# Charged loops and an aromatic patch: a minibinder for a ricin-type domain

A protein surface that mixes acidic, basic and nonpolar groups poses a problem of placement. A binder must cover the nonpolar parts while repaying each polar group for the water it loses. The target here, a RICIN domain-containing protein from Streptomyces, offers such a site, built from loops and short stretches of strand. Every structure and effect described is a prediction, and none rests on a binding measurement.

Target sequence: GVRIGGRSLKPALVSTTLPGDGTVYRLVARHSGQAADVVGRRTTDGTPIQQWPLLDQTNQKWTFVKTGDGYYKIKGVGSGKLLEIGGLSRADGGTAGIWGDAAAPQQHWAVTPTGDGHFVLINRYSGLSLAVDEGSTANAAAVEQQPYTSQTHQQWKIVPF

Starting binder, 65 residues: QLSPEELGLPKAERARKLRIIKLKDEIRKLAVVVNGYFKKGNQKQHDIWAERLHEVYRMLREAKA

Here is the predicted structure of the unmutated complex.
């Protein structure tokens, strides 16, 4: 098995396989080995996303739901709400969070393989990539959007639970 | 700590960047407290501190705008 954050996990998606319906995944930032984590295990609209060490908790569990036109909704298991970029931001640094499904493009993501087992998650509304603020490896660093520059803090493993 | 390039910014922008650094440090500290109460099974204290942590993230978002 592949080890991320010092724990043995199921193999990450490989060979450019896109996420399957019904499977629960971690999103693990390449640079830090840490998970996309809903801050404070809160379930309210606007709750931000941080990077945090891997835990077996629902605020680090995500499902992928096809939109039918080439994008995905990324639904938090703990909240039932969608990963989005808050405030309809198109700016570098716009904060990721959860929000109830509004059928809106900032809640839709292109899931683009890098070819080496990682993925870039591109926000439909902004065209920017899901990323960790300033490439920080620190616990609780914010997850946001950034212009894609092929950096490892902008690349994610999609790891089945 | 501001980078060499950031030290050359106007005074108001330097102050904004320093506030962002302080908010990030507070977030790290609060995240430890929140997860500590979760591990102890103290749901009431967890919820109180998780709400505070969310508020500090909101302040960070505003400071970065």
């Amino acid at each position: 098995g592949v080890r991320i954050g010092g724990r043995s996990l199921k193999p990450a998606l490989v060979s450019t396989t896109l996420p399957g319906d019904g499977t629960v995944y971690r999103l693990v930032a390449r640079h830090s080995g840490q998970a996309a984590d809903v801050v404070g295990r809160r379930t309210t609209d606007g709750t931000p996303i941080q990077q945090w060490p891997l835990l077996d908790q629902t605020n680090q569990k995500w499902t992928f739901v096809k939109t039918g036109d080439g994008y995905y909704k990324i639904k938090g298991v703990g909240s039932g709400k969608l990963l989005e970029i808050g405030g309809l931001s198109r700016a570098d640094g716009g904060t990721a969070g959860i929000w109830g499904d509004a059928a809106a493009p900032q809640q839709h993501w292109a899931v683009t393989p890098t070819g080496d087992g990682h993925f870039v998650l591109i926000n439909r509304y902004s065209g920017l990539s899901l990323a960790v603020d300033e490439g920080s490896t620190a616990n609780a660093a914010a997850v946001e959007q950034q212009p894609y520059t092929s950096q490892t803090h902008q690349q994610w493993k999609i790891v089945p639970f | 700590q501001l980078s060499p390039e950031e030290l050359g910014l106007p005074k108001a922008e330097r102050a904004r960047k320093l506030r962002i650094i302080k908010l990030k440090d507070e977030i790290r500290k609060l995240a430890v407290v929140v997860n500590g109460y979760f591990k102890k099974g103290n749901q009431k204290q967890h919820d109180i501190w998780a709400e505070r942590l969310h508020e500090v993230y909101r302040m960070l978002r505003e400071a970065k705008a």

The binder engages through its second and third helices. They face an acidic cluster on the target (D133, E134, E144), a basic loop (R41, R42) and a largely nonpolar surface between them (V39, P48, W52, A140, A142). Each round modifies the best design so far, called the baseline, and is compared with it.

## The acidic cluster and its surroundings

Round 1 makes the replacement K64L, and predicted affinity falls sharply. In helix 3, K64 forms salt bridges with the target's D133 and E144, whereas the leucine variant has no reliably modelled binding mode. A hydrocarbon side chain cannot compensate carboxylates, which probably explains the loss. The starting design remains the baseline.

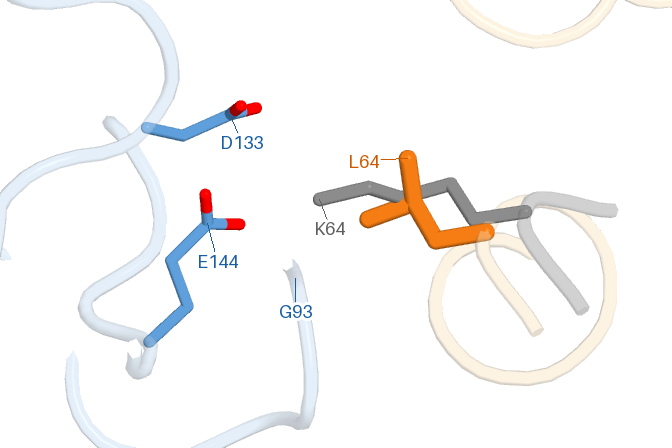
K64L, overlaid on the earlier pose near target G93, D133 and E144, with the old side chain gray, the new one orange and target residues blue. In every panel, a dashed line is a polar contact in that particular model; some don't hold up in repeat predictions, and the text doesn't count them.

Round 2 combines F38Y/D47E/A50N/L53N, and the modelled interaction becomes much weaker. In the baseline, F38 rests against target R41 and Q57, A50 against target G40, and L53 against target V39; binder D47 has no lasting partner. The variant cannot be placed with confidence. Making the packing residues more polar may be costly, but no single replacement can be blamed.

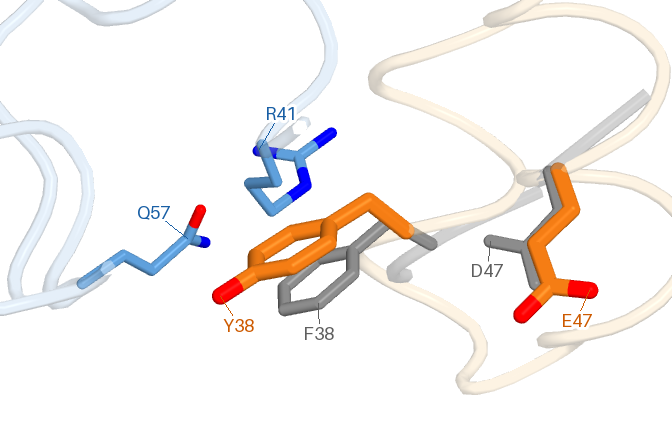
F38Y/D47E, superimposed on the earlier pose beside target R41 and Q57.

Round 3, K24R/I27V/A31L/D47E, is far inferior by the score and gives no dependable complex. Apart from D47E, its replacements lie in helix 2, where K24 pairs with target D133 and E134, I27 grazes target A140, and A31 sits on target W52. Arginine preserves the charge, so altered shape or crowding by leucine are possible, unproven causes.

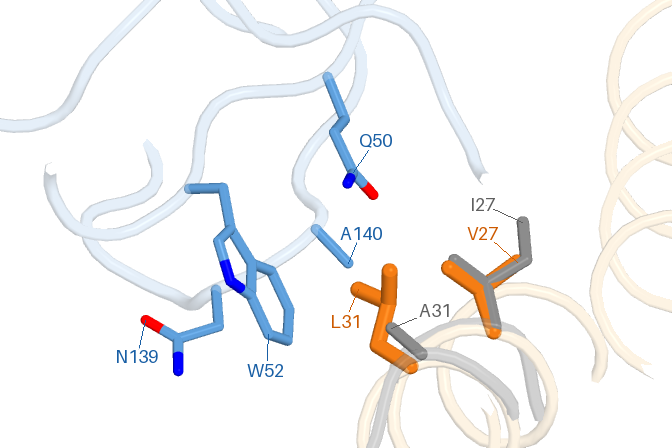
A31L/I27V on the earlier pose, with target Q50, W52, N139 and A140.

In round 4, K24E alone is expected to reduce affinity greatly. No convincing pose survives. Glutamate puts a negative charge where lysine bridged the target's D133 and E134, presumably turning attraction into repulsion.

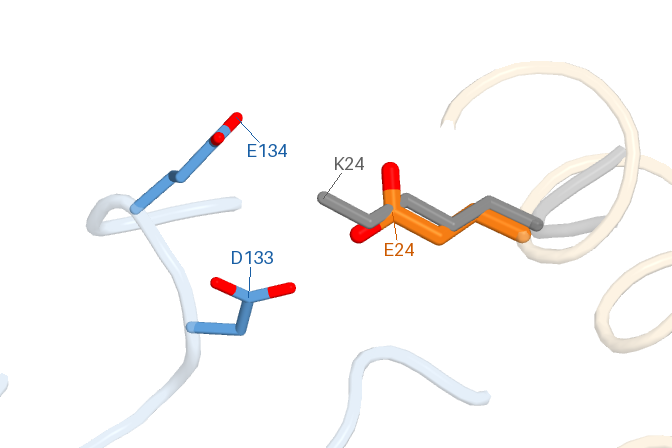
K24E, laid onto the earlier pose facing target D133 and E134.

## The nonpolar centre

With I27M in round 5, predicted affinity drops steeply and the binder's placement becomes uncertain. Isoleucine makes only glancing contact with target A140, so the contacts do not explain an effect this large.

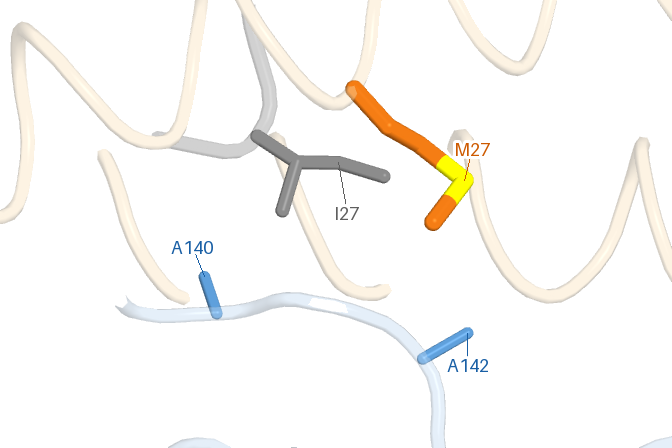
I27M beside target A140 and A142.

Round 6 introduces A31L/D47G/E51D/Y57L; the modelled interaction is far weaker, with no trustworthy pose. In helix 3, binder Y57 covers target V39, P48 and A142 and hydrogen-bonds to target Q50 and the A140 backbone. Leucine lacks its broad ring and its hydroxyl. Yet A31L also enlarges the residue against target W52, glycine may loosen the helix, and E51D shortens a side chain that brushes target R42, so the cause stays open.

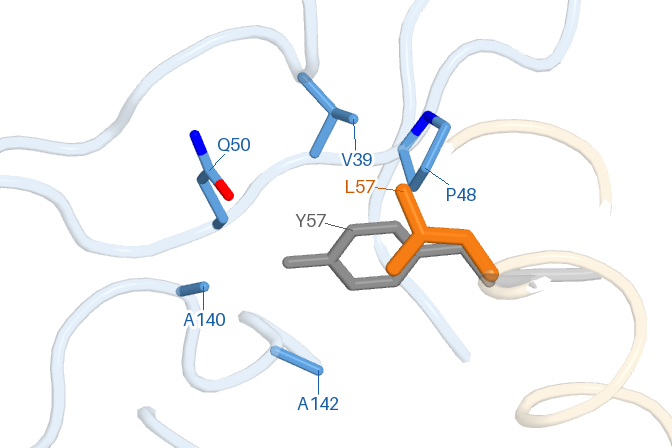
Y57L, overlaid on the earlier pose among target V39, P48, Q50, A140 and A142.

R61H, in round 7, is expected to reduce affinity substantially. This helix 3 arginine only skims target T95, yet the histidine variant finds no reliable position. The contacts offer no clear reason.

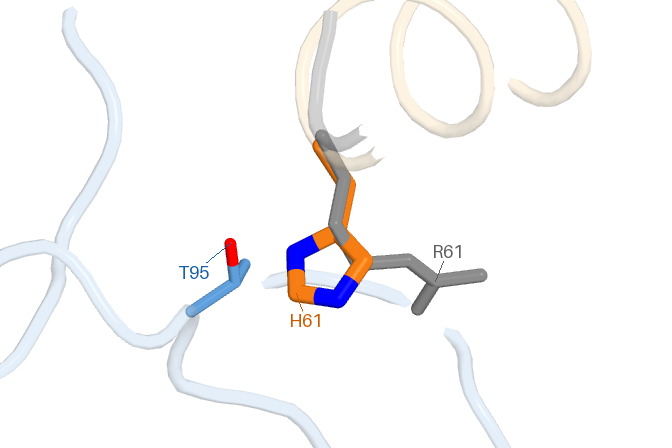
R61H on the earlier pose next to target T95.

Round 8 tests Y57F, and predicted affinity rises strongly. Removing the hydroxyl gives up the hydrogen bonds to target Q50 and A140, but the ring stays on target V39, P48 and A142 and now packs against Q50 too. Binder H54 also gains contact with target T47. A buried hydrogen bond helps only if it repays the cost of shedding water, and the hydroxyl perhaps does not. The Y57F design becomes the baseline.

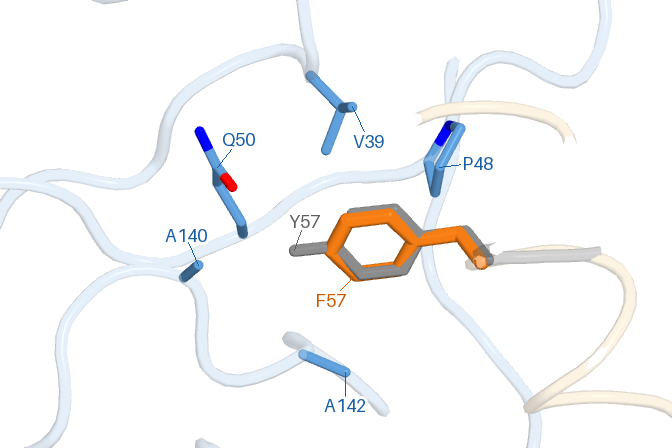
Y57F amid target V39, P48, Q50, A140 and A142.

## The basic loop and the neighbouring tryptophan

In round 9, F38E makes the modelled interaction weaker. At this helix 2 position, packing on target R41 and Q57 gives way to a salt bridge with R41 and contact with target L55. The binder shifts, bringing its V34 onto target W52, its E51 to target R42 and its F57 onto target A140. However, binder N35 and H46 lose their hydrogen bonds to R41, and H46 its bond to the target's G40 backbone. The new ion pairs apparently fail to offset these losses, and the baseline stands.

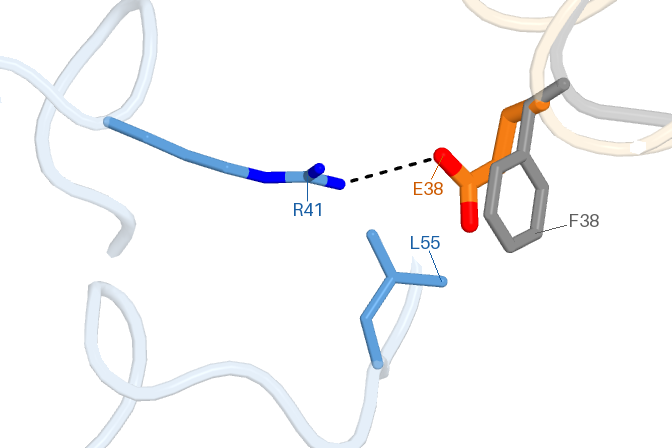
F38E with target R41 and L55, the old binder superimposed on the new pose.

Round 10, N35L, is markedly inferior by the score. In helix 2, asparagine hydrogen-bonds to target R41 while touching target W52; leucine trades that bond for packing on W52 and target P53. The pose moves, adding contacts from binder A31 and V34, but F38 leaves target R41 and Q57 for L55, and binder H46 releases target G40. Weaker engagement of R41 plausibly outweighs the added nonpolar contact in this setting.

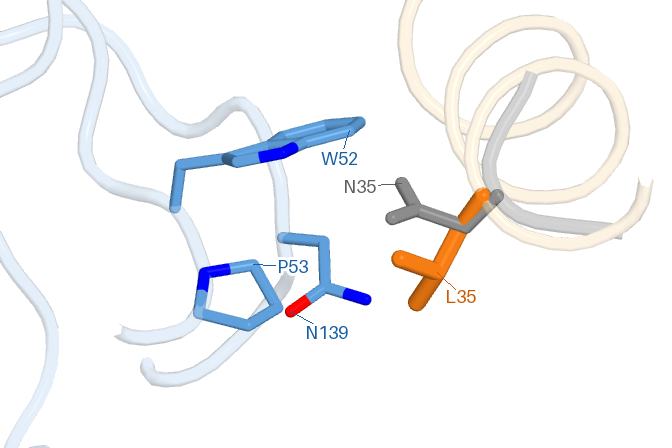
N35L near target W52, P53 and N139, with the old binder laid onto the new pose.

Predicted affinity falls heavily with H46A in round 11, and the complex is no longer well defined. From helix 3, histidine lies against target R41 and hydrogen-bonds to it and to the G40 backbone. A methyl group cannot do the same, suggesting that histidine anchors this loop.

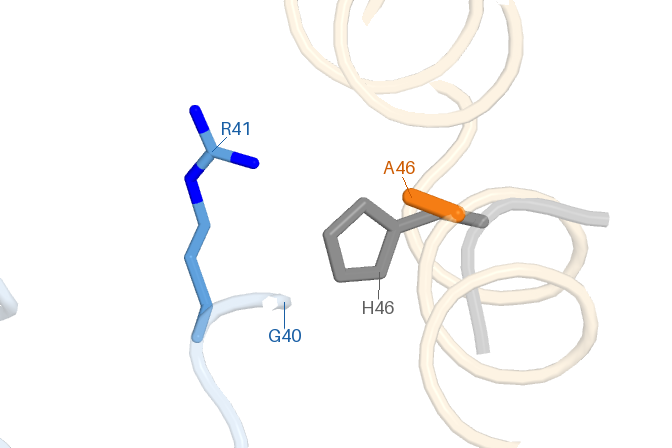
H46A, overlaid on the earlier pose by target G40 and R41.

Round 12 joins N35L/H46F/H54N/R61I, which is expected to reduce affinity severely. No credible pose emerges. The replacements remove the groups that hydrogen-bond to target R41 and disturb binder R61, now resting on target T95. They also shrink binder H54, which packs on target R42, T47 and P48 and hydrogen-bonds to R42 and the target's G46 backbone. Their separate contributions are unresolved.

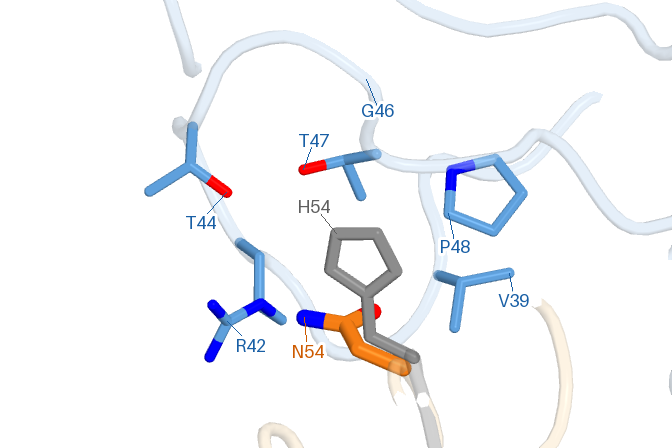
H54N on the earlier pose, with target V39, R42, T44, G46, T47 and P48.

Q43M, in round 13, leaves predicted affinity essentially unchanged and is not carried forward. Neither side chain at this helix 3 position holds a steady target contact. Binder H46 loses its bond to the target's G40 backbone, so that bond alone seems dispensable.

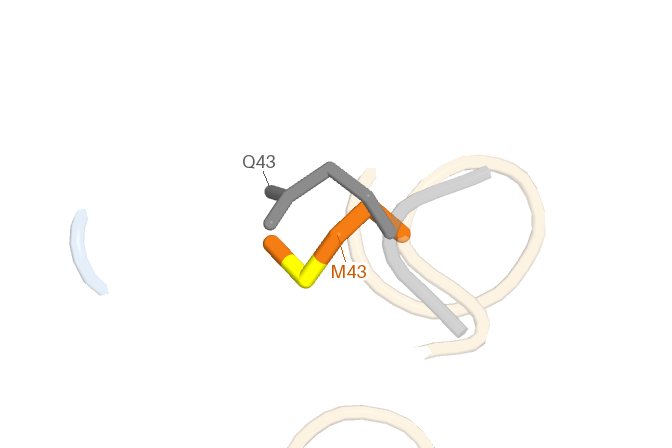
Q43M, with no target residue close enough to draw.

## Helix 2 across the site

Round 14 tries K24Y, and the modelled interaction weakens greatly, leaving no confident placement. Tyrosine cannot form lysine's salt bridges with target D133 and E134. Together with K24E, this suggests that removing the positive charge is harmful even without reversing it.

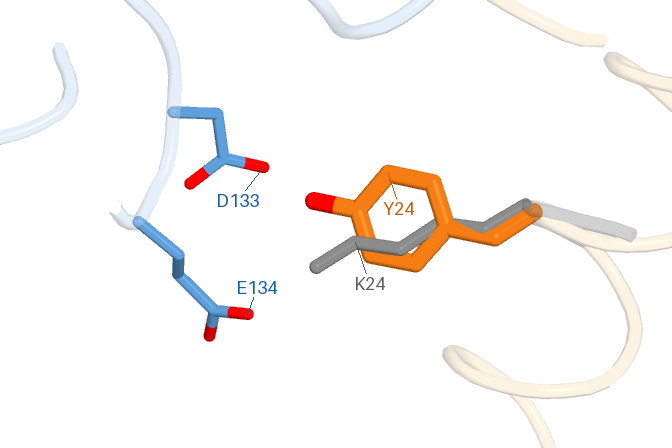
K24Y, superimposed on the earlier pose opposite target D133 and E134.

With I27R/N35L/F38E/H54F in round 15, predicted affinity rises. Where isoleucine grazed target A140, R27 packs against it and hydrogen-bonds to its backbone. L35 covers target W52 and P53, and E38 pairs with target R41 while touching L55. F54 gives up histidine's hydrogen bonds but keeps a ring on target R42 and P48. In the shifted pose, binder Q43 bonds to R41, A31 reaches target N139 and V34 meets W52, while binder H46 and A50 lose their contacts with target G40.

N35L and F38E each scored poorly alone, so their effects appear to depend on context. E38 and Q43 may supply the polar partnership that R41 loses with N35, though no individual replacement can be credited. This combination becomes the baseline.

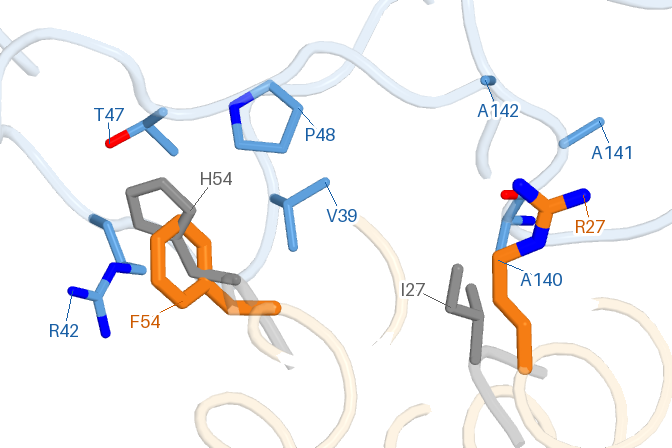
H54F/I27R with target V39, R42, T47, P48, A140, A141 and A142.

Round 16, G36H, is about level by the score, and the baseline is retained. Neither residue at this helix 2 position keeps contact with the target. Binder R61 gains packing on target T95, without evident benefit.

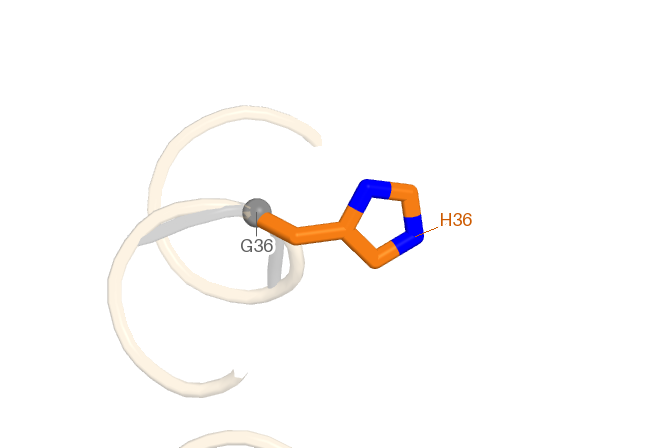
G36H, with no target residue near enough to show.

## What the site asks of a binder

The best design comes from round 15 and carries I27R/N35L/F38E/H54F/Y57F. Its interface is modelled with confidence, and its predicted affinity is far above that of the start.

Final binder: QLSPEELGLPKAERARKLRIIKLKDERRKLAVVVLGYEKKGNQKQHDIWAERLFEVFRMLREAKA

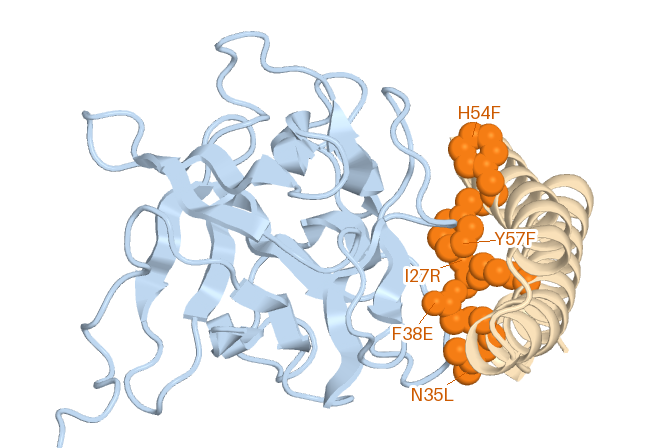
The whole final complex, with the target pale blue, the binder pale orange and side chains that differ from the start as orange spheres.

The predictions favor lysines at binder positions 24 and 64, facing the target's acidic cluster, and phenylalanine at 57 on the patch around target V39, P48 and A142. They favor polar partners for target R41, supplied by binder H46, E38 and Q43, and nonpolar cover for target W52, supplied by binder A31, V34, L35 and L53. Binder R27 and F54 fit at the target's A140 backbone and beside its R42 and P48, respectively, but they are supported only as a set with L35 and E38.

The predictions argue against neutralizing or reversing either lysine, trimming H46 to alanine, restoring the hydroxyl at 57, or introducing L35 or E38 alone. Even light contacts call for care, since I27M and R61H are both strongly disfavored.